# Redesigning a nanobody against dTTP/UTP pyrophosphatase

The target is a dTTP/UTP pyrophosphatase from Lachnospiraceae.

Target sequence: MIDQQDVLVLASQSPRRRELLSRVGIAFRVTPSTVEERITKTAPDEVVRELSFQKAEDVASKEPEGVWVLGADTVVALAGKILGKPADAEEAKDMLRQLSGRSHSVYTGVTLYRRMDGKTTAETFSEETKVTFYPMTEDEICRYVDSGDPMDKAGAYGIQGPAAAFIQCIEGDYNNVVGLPVAAVYQRWKEILRHGK

Starting nanobody, numbered sequentially rather than by an antibody scheme: EVQLVESGGGLVQPGGSLRLSCAASGFSFSVSYMSWVRQAPGKGLEWIGRINTLDSARYNPSLKSLVTISRDNSKNTLYLQMNSLRAEDTATYYCARAFRGVPGGIIDGLDYWGQGTTVTVSS

Predicted starting complex, target first:
């Protein structure tokens, strides 16, 4: 496990991201980002890279020099169009009808950021996981939406909840769909610790 | 810098129609959720509706039959079509952005607002 002096600062309040970092034994603490999101890109992978960087940079400005900050952002994209959270149950049903029987992608952008001696070091990458849904009946969609699980989630579903019954397969990192490609994060962090100390 | 500029307000007679525009700049309009909100004189803010990134709109149920929200991503412009206007529709009308969307009827998650355009419905 990583010793105490190598504590990463997570620029996210996401419970799922905290749990994933804990699971792989990365020592961390939380400083939430408060930056207003400024989106200049349109491609989903570029959007999440841009936003992950903004969040990491914001938190790094609030932290002492030499501290590594992890910024992250996750979007659900269907045919290149980013799906947000549903406004109401009917929008949740509409989103699920569009995902039904099709493949879509989940993108997470990650930035590892440090300020030291007036110099900024930043490593930014994105991870794509393709998710394929079985066709869903109207009754299945209605029952899932009635559970309330979709209402606080981009694309109107969460892979860790009841929607698991409808996911035919994924291509890529499961944890990326949860909220963080934590294996890729671990590998990058390990390299940083080996070379950057 | 993010800018939202509403236009198309003015005086209109009861029963009339009006189309408001909101010109957006400084951000990626096509990947953003966009909302219309109004404030009648002496009243609080009233959410009108929202259009998502798939160009599907959701509306305040009390206004649903009176309004249509649309967007033109090639012009970075959001529209509000209002029909059969009544005196009680007199208000300042604002466009606002929420990249990730917010539940319908909630205004607190709207992060950028225009300055508003005033619509007066009077004979």
């Amino acid at each position: 496990m990583i010793d105490q002096q190598d504590v990463l600062v997570l620029a996210s309040q996401s419970p799922r991201r905290r749990e994933l970092l804990s699971r792989v034994g990365i020592a961390f603490r939380v400083t939430p980002s408060t930056v207003e999101e400024r989106i200049t890109k349109t491609a989903p992978d570029e959007v999440v890279r841009e936003l992950s960087f903004q969040k990491a940079e914001d938190v790094a400005s609030k932290e002492p020099e030499g501290v590594w900050v992890l910024g992250a952002d996750t979007v659900v994209a269907l045919a290149g169009k980013i799906l947000g959270k549903p406004a109401d149950a009917e929008e949740a049903k509409d989103m699920l009808r569009q995902l039904s029987g099709r493949s879509h992608s989940v993108y997470t952008g990650v930035t590892l950021y440090r300020r030291m001696d007036g110099k900024t070091t930043a490593e930014t990458f994105s991870e794509e996981t393709k998710v394929t849904f079985y066709p869903m009946t109207e009754d299945e969609i209605c029952r899932y939406v009635d559970s309330g699980d979709p209402m606080d989630k981009a694309g109107a579903y969460g892979i860790q909840g009841p929607a698991a019954a409808f996911i035919q397969c994924i291509e890529g990192d499961y944890n990326n769909v949860v909220g963080l490609p934590v294996a890729a994060v671990y590998q990058r962090w390990k390299e940083i610790l080996r070379h950057g100390k | 810098e993010v800018q939202l500029v509403e236009s198309g307000g003015g005086l209109v007679q009861p029963g009339g129609s009006l189309r408001l525009s909101c010109a957006a700049s400084g951000f990626s309009f096509s990947v953003s959720y966009m909302s219309w909100v109004r404030q009648a004189p002496g009243k609080g803010l009233e959410w009108i509706g929202r259009i998502n990134t798939l160009d599907s709109a959701r509306y305040n149920p009390s206004l649903k039959s009176l309004v249509t929200i649309s967007r033109d991503n090639s012009k970075n412009t959001l529209y509000l079509q209002m029909n059969s206007l009544r005196a009680e529709d007199t208000a300042t009308y604002y466009c606002a952005r929420a990249f990730r969307g917010v539940p319908g009827g909630i205004i607190d998650g709207l992060d950028y607002w225009g300055q508003g355009t005033t619509v007066t419905v009077s004979s």

Every structure and outcome here reflects a prediction model's view of the interface, not a laboratory measurement.

## 1. S to Q at position 28

The variant with S to Q at position 28, in CDR1, is predicted to bind less well than the starting design, which remains the current lead. The binder's S28 nestles against a target loop, hydrogen bonding to the backbone of I39, T40 and K41. Glutamine is also polar, but may be too long for such close quarters. That is an inference, since the variant cannot be placed reliably on the target.

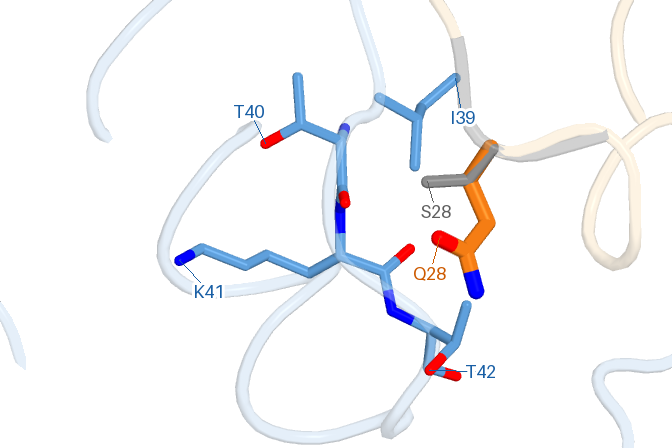
S to Q at position 28, overlaid on the earlier pose near target I39, T40, K41 and T42, with the old side chain gray, the new one orange and target residues blue. These views use one predicted model apiece and draw its polar contacts as dashes; the text counts only contacts that most of the models share.

## 2. Y to W at position 33 and P to I at position 103

Our model estimates that Y to W at position 33 (CDR1), together with P to I at position 103 (CDR3), diminishes binding. In the current lead, Y33 rests on target G84 and hydrogen bonds to its backbone, while the binder's P103 only grazes target A87. Tryptophan lacks tyrosine's hydroxyl, and removing proline can loosen a loop. With the new pose uncertain, either replacement could be responsible, and neither is kept.

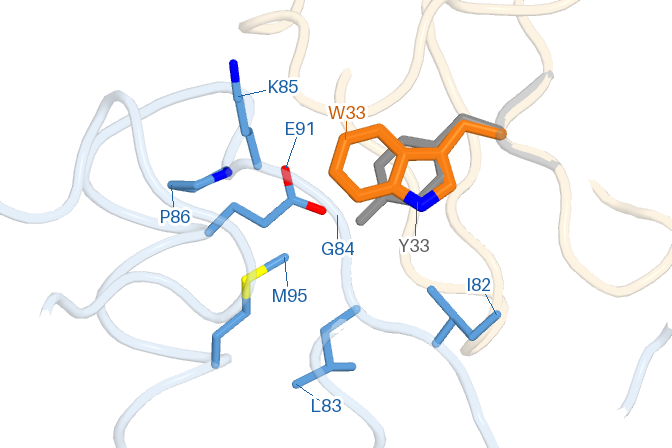
Y to W at position 33, overlaid on the earlier pose near target I82 to P86, E91 and M95.

## 3. R to Q at position 100 and V to G at position 102

In the prediction, R to Q at position 100 with V to G at position 102, both in CDR3, seems unfavorable to binding. The binder's R100 forms salt bridges with target E37 and D73, despite the nearby positive charge of target K55. Its neighbor V102 hardly reaches the target. Neutral glutamine cannot make salt bridges, which is a plausible cost, although glycine's flexibility may also contribute. No dependable pose emerges to settle this, and the current lead stands.

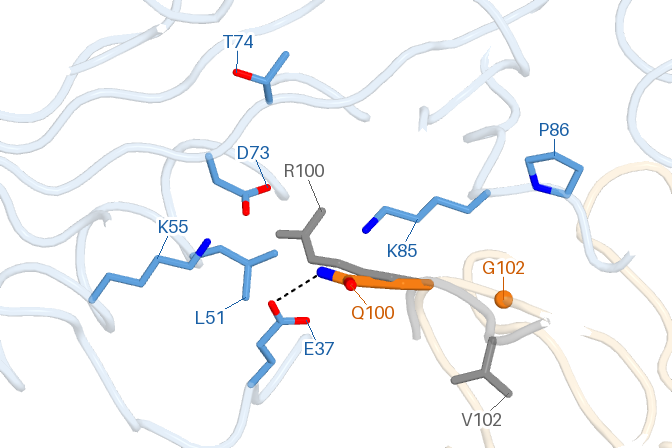
R to Q at position 100 and V to G at position 102, with target residues including E37, K55, D73 and K85.

## 4. R to Q at position 50 and V to T at position 102

Replacing R with Q at position 50 (CDR2) and V with T at position 102 is predicted to enhance affinity. The binder's Q50 still lies against target A87 but gives up arginine's salt bridge to target E91. Its T102 only brushes target P86 and A87, and its F99 gains contact with target V47. The salt bridge appears dispensable, but these contacts do not reveal which replacement helps. Both enter the current lead.

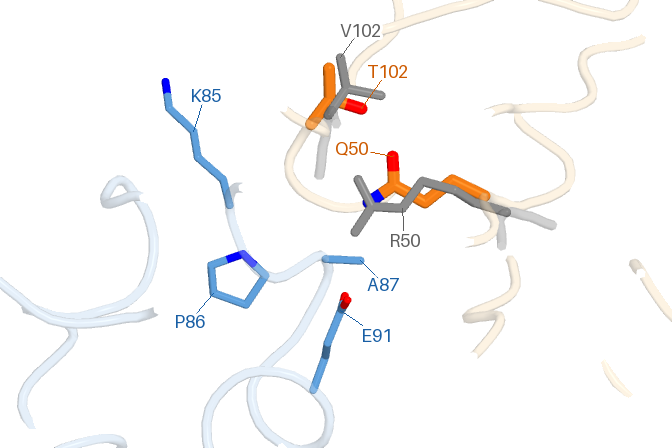
R to Q at position 50 and V to T at position 102, beside target K85, P86, A87 and E91.

## 5. F to K at position 99

As modelled, the variant with F to K at position 99, in CDR3, looks like a better binder than the current lead and takes its place. Phenylalanine sits against a hydrophobic patch formed by target I39, V47, L51, V75 and I82, whereas lysine makes no lasting contact. The binder's R100 also loses its backbone hydrogen bond with target K85. The contacts show only losses, so they do not explain the gain.

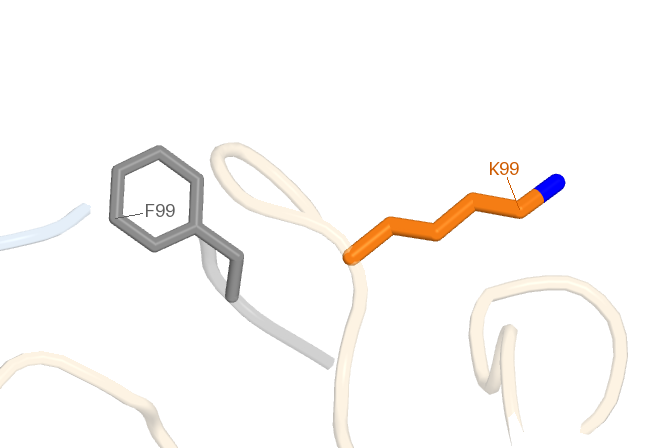
F to K at position 99, with the old binder overlaid on the new pose and no target residue close enough to draw.

## 6. G to L at position 101

Our model estimates that G to L at position 101, in CDR3, greatly diminishes binding. Glycine only skims target K85, while leucine presses against it and forms a hydrogen bond to it through the binder's backbone. The added contact does not account for the drop. Perhaps this version of the loop accommodates leucine at a cost to its shape. The current lead keeps glycine.

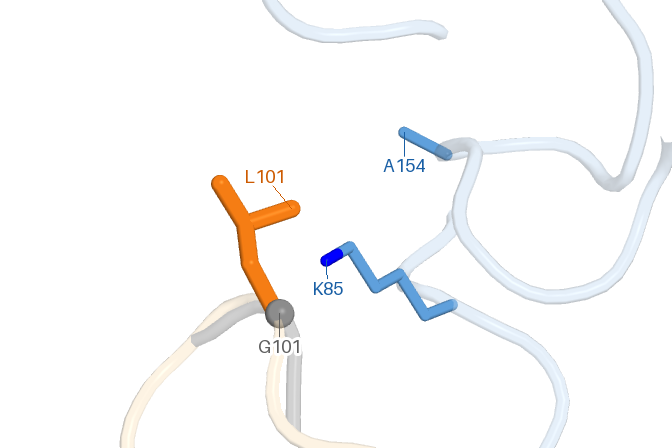
G to L at position 101, beside target K85 and A154.

## 7. T to M at position 53

Placed in the current lead, T to M at position 53 seems highly unfavorable to predicted binding and is dropped. The binder's T53, in CDR2, hydrogen bonds to the backbone of target I82. Methionine is longer and has no hydroxyl, so it probably suits this exposed backbone poorly. The model finds no convincing placement for the variant.

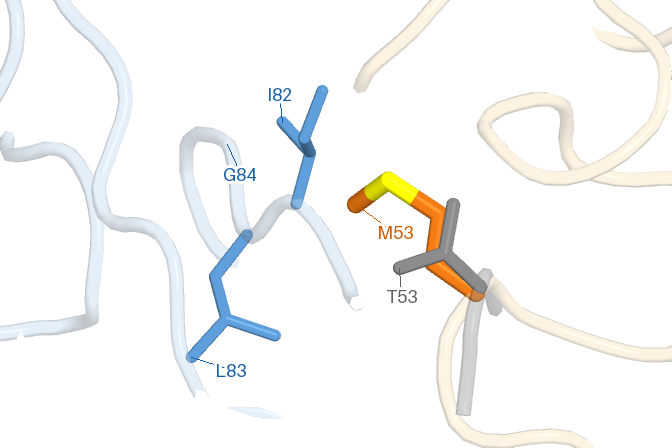
T to M at position 53, beside target I82, L83 and G84.

## 8. D to Y at position 111

Replacing D with Y at position 111, in CDR3, is predicted to reduce affinity sharply. The binder's D111 lies near target E36, bringing like charges together, and tyrosine exchanges that apparent repulsion for packing against E36. The contacts therefore leave the loss unexplained. Aspartate might help shape CDR3, and it stays in the current lead.

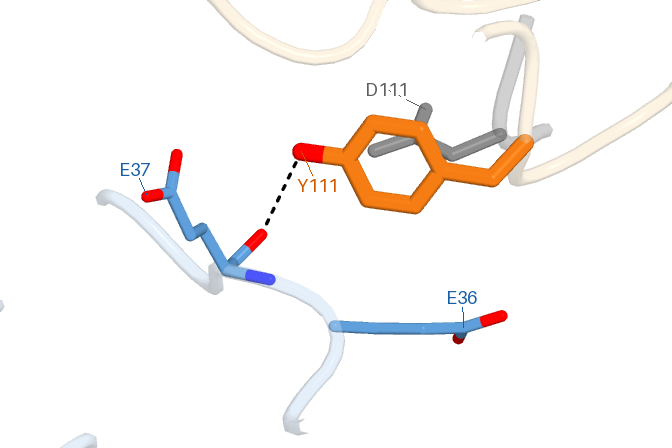
D to Y at position 111, beside target E36 and E37.

## 9. Y to F at position 33

The variant with Y to F at position 33 looks, in the model, like a far worse binder than the current lead. Phenylalanine still rests on target G84, but without a hydroxyl it loses the hydrogen bond to that residue's backbone. This suggests that the ring alone is not enough, in keeping with design 2, where tryptophan also lacks the hydroxyl. Tyrosine is retained.

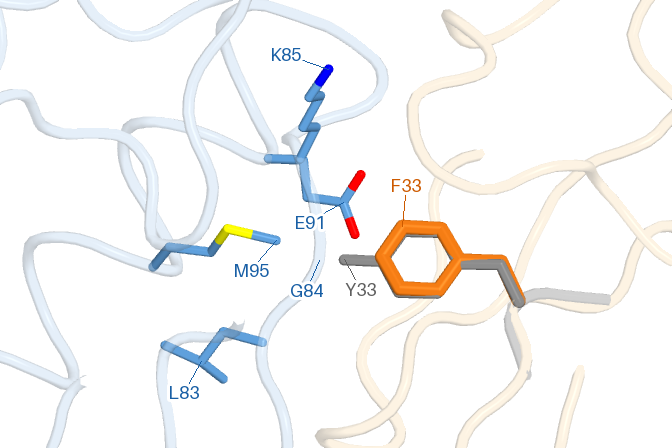
Y to F at position 33, beside target L83, G84, K85, E91 and M95.

## 10. S to F at position 32 and A to N at position 98

Our model estimates that S to F at position 32 (CDR1), with A to N at position 98 (CDR3), boosts binding. Neither original residue holds a steady contact, and nor does N98, but the binder's F32 now leans on target I39. Elsewhere, the backbone of binder G101 hydrogen bonds to target K85, and binder Y112 gains packing and a hydrogen bond with target E36. An aromatic ring suits isoleucine's nonpolar surface, although this design cannot separate the replacements. Both join the current lead.

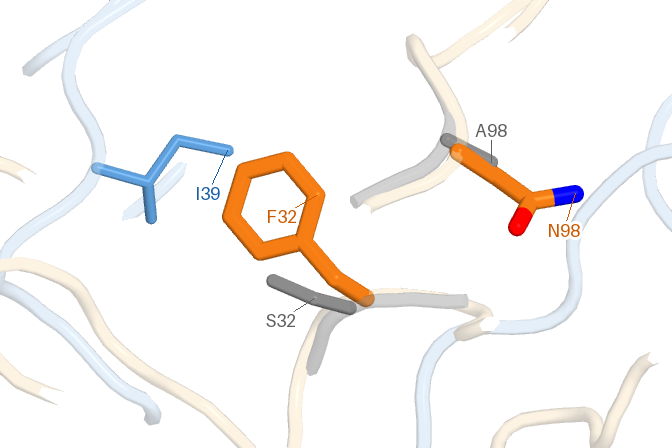
S to F at position 32 and A to N at position 98, with target I39.

## 11. Y to N at position 112

Y to N at position 112, in CDR3, seems inconsequential for predicted binding. The shorter asparagine loses both the packing and the hydrogen bond that tyrosine makes with target E36. Those contacts may be worth little, perhaps because water serves the glutamate about as well. The current lead keeps Y112.

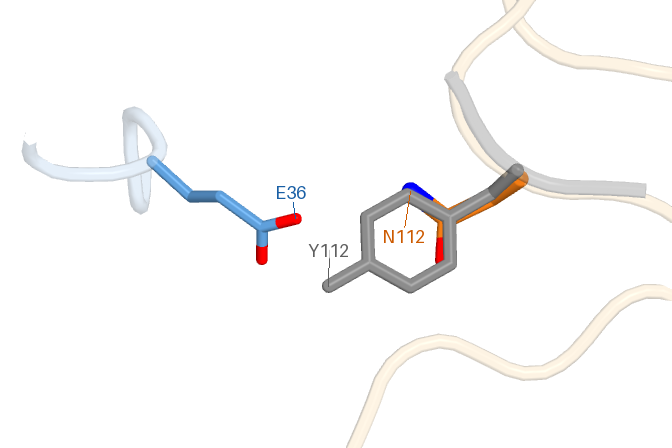
Y to N at position 112, beside target E36.

## 12. Q to Y at position 50 and N to H at position 52

Q to Y at position 50 and N to H at position 52, both in CDR2, are together predicted to reduce affinity greatly. The binder's Q50 now only grazes target A87 and E91, while its N52 lies against E91, on a target helix, and hydrogen bonds to it. The larger rings might crowd this spot, but the pose is too uncertain to tell, and neither can be singled out. Both are discarded.

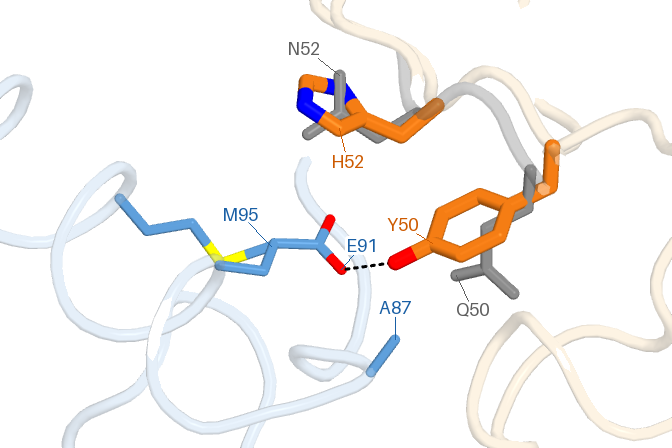
Q to Y at position 50 and N to H at position 52, beside target A87, E91 and M95.

## 13. S to T at position 28 and G to L at position 101

The variant with S to T at position 28 and G to L at position 101 is modelled as neither a better nor a worse binder than the current lead, which stays. Threonine keeps a hydroxyl on a short side chain and hydrogen bonds to the backbone of target I39, T40 and K41. The binder's L101 contacts target K85 without glycine's backbone hydrogen bond, and its V31 loses touch with target T42.

The same leucine is very costly in design 6. Either threonine compensates, or the replacements adopted since then make the loop more tolerant.

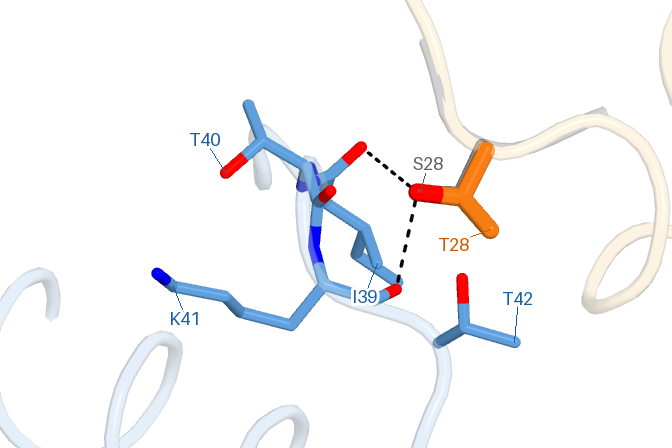
S to T at position 28, beside target I39, T40, K41 and T42.

## 14. M to F at position 34 and N to S at position 52

Our model estimates that M to F at position 34 (CDR1), with N to S at position 52, leaves binding about unchanged. Binder position 34 makes no stable target contact with either side chain. The binder's S52 loses asparagine's hydrogen bond to target E91 and scarcely reaches it. That bond appears expendable, unless phenylalanine offsets its loss. Neither replacement is carried forward.

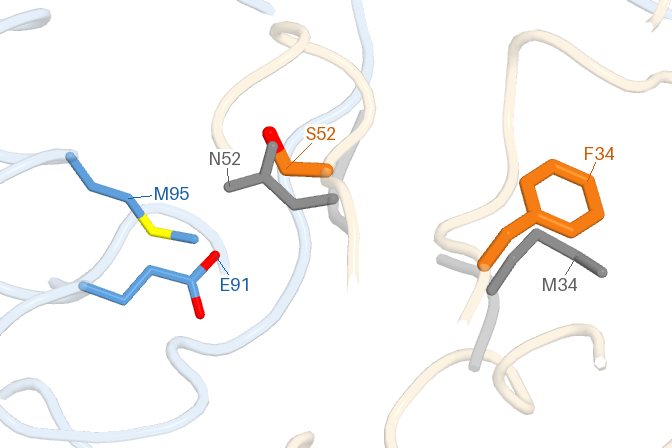
N to S at position 52 and M to F at position 34, with target E91 and M95.

## 15. I to S at position 106

In the prediction, I to S at position 106, in CDR3, seems favorable to binding, and it joins the current lead. Neither side chain engages the target consistently, so the contacts offer no explanation. A small polar residue might act indirectly, through the loop's conformation.

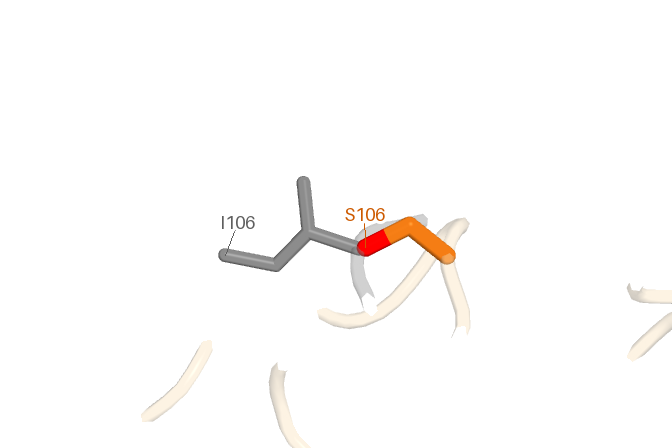
I to S at position 106, with no target residue close enough to draw.

## 16. F to S at position 32

F to S at position 32 is predicted to reduce affinity, so the current lead keeps phenylalanine. Restoring serine removes this position's contact with target I39, and new packing of binder N52 against target E91 does not make up for it. Because the binder's N98 stays in place, this design isolates a contribution from F32, probably through hydrophobic contact.

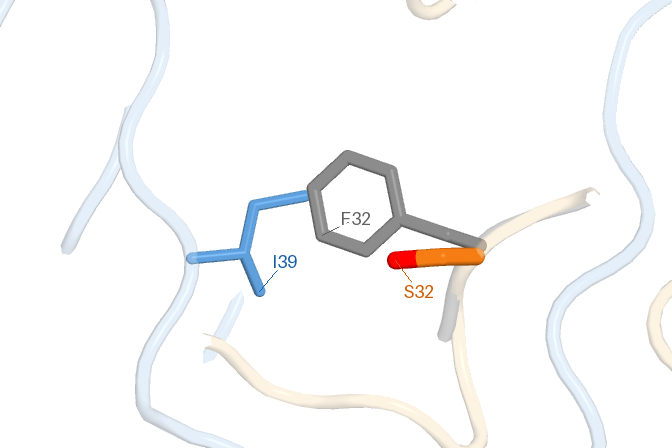
F to S at position 32, beside target I39.

## The final design

Design 15 is the best overall and is predicted to bind far better than the start. It carries S to F at position 32, R to Q at 50, A to N at 98, F to K at 99, V to T at 102 and I to S at 106.

Final sequence: EVQLVESGGGLVQPGGSLRLSCAASGFSFSVFYMSWVRQAPGKGLEWIGQINTLDSARYNPSLKSLVTISRDNSKNTLYLQMNSLRAEDTATYYCARNKRGTPGGSIDGLDYWGQGTTVTVSS

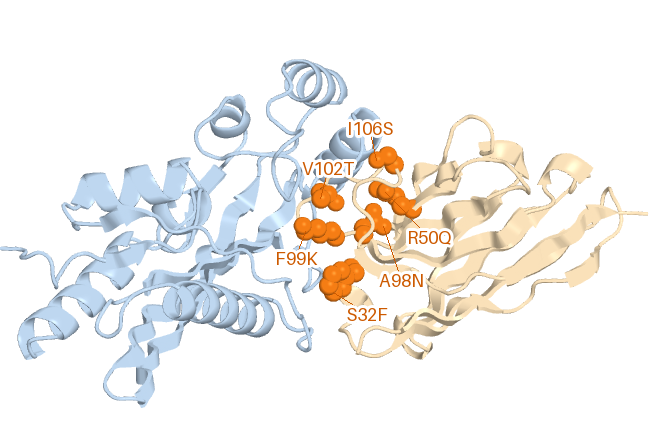
The whole final complex, with the target pale blue, the binder pale orange and side chains that differ from the start as orange spheres.

## What this target wants from a binder

The predictions favor hydroxyl side chains facing the backbone of the target's loops: serine, or possibly threonine, at binder position 28 for target I39 to K41, tyrosine at 33 for target G84, and threonine at 53 for target I82. They also favor phenylalanine at 32 against target I39. In the final model, binder V31 and L54 add packing, R100 pairs with target E37 and D73, and binder R58 pairs with target D88, although none of these is tested alone.

In CDR3, the predictions prefer K99, S106 and D111 for reasons the contacts do not show, and glycine is the safer choice at 101. The contacts of binder Y112, and perhaps N52, seem to matter less.

The predictions argue against longer side chains at binder positions 28 and 53, removing the hydroxyl at 33, and placing rings at 50 and 52 together. Extra packing is not a dependable guide either: tyrosine at 111 adds contact and removes an apparent repulsion, yet sharply lowers predicted affinity.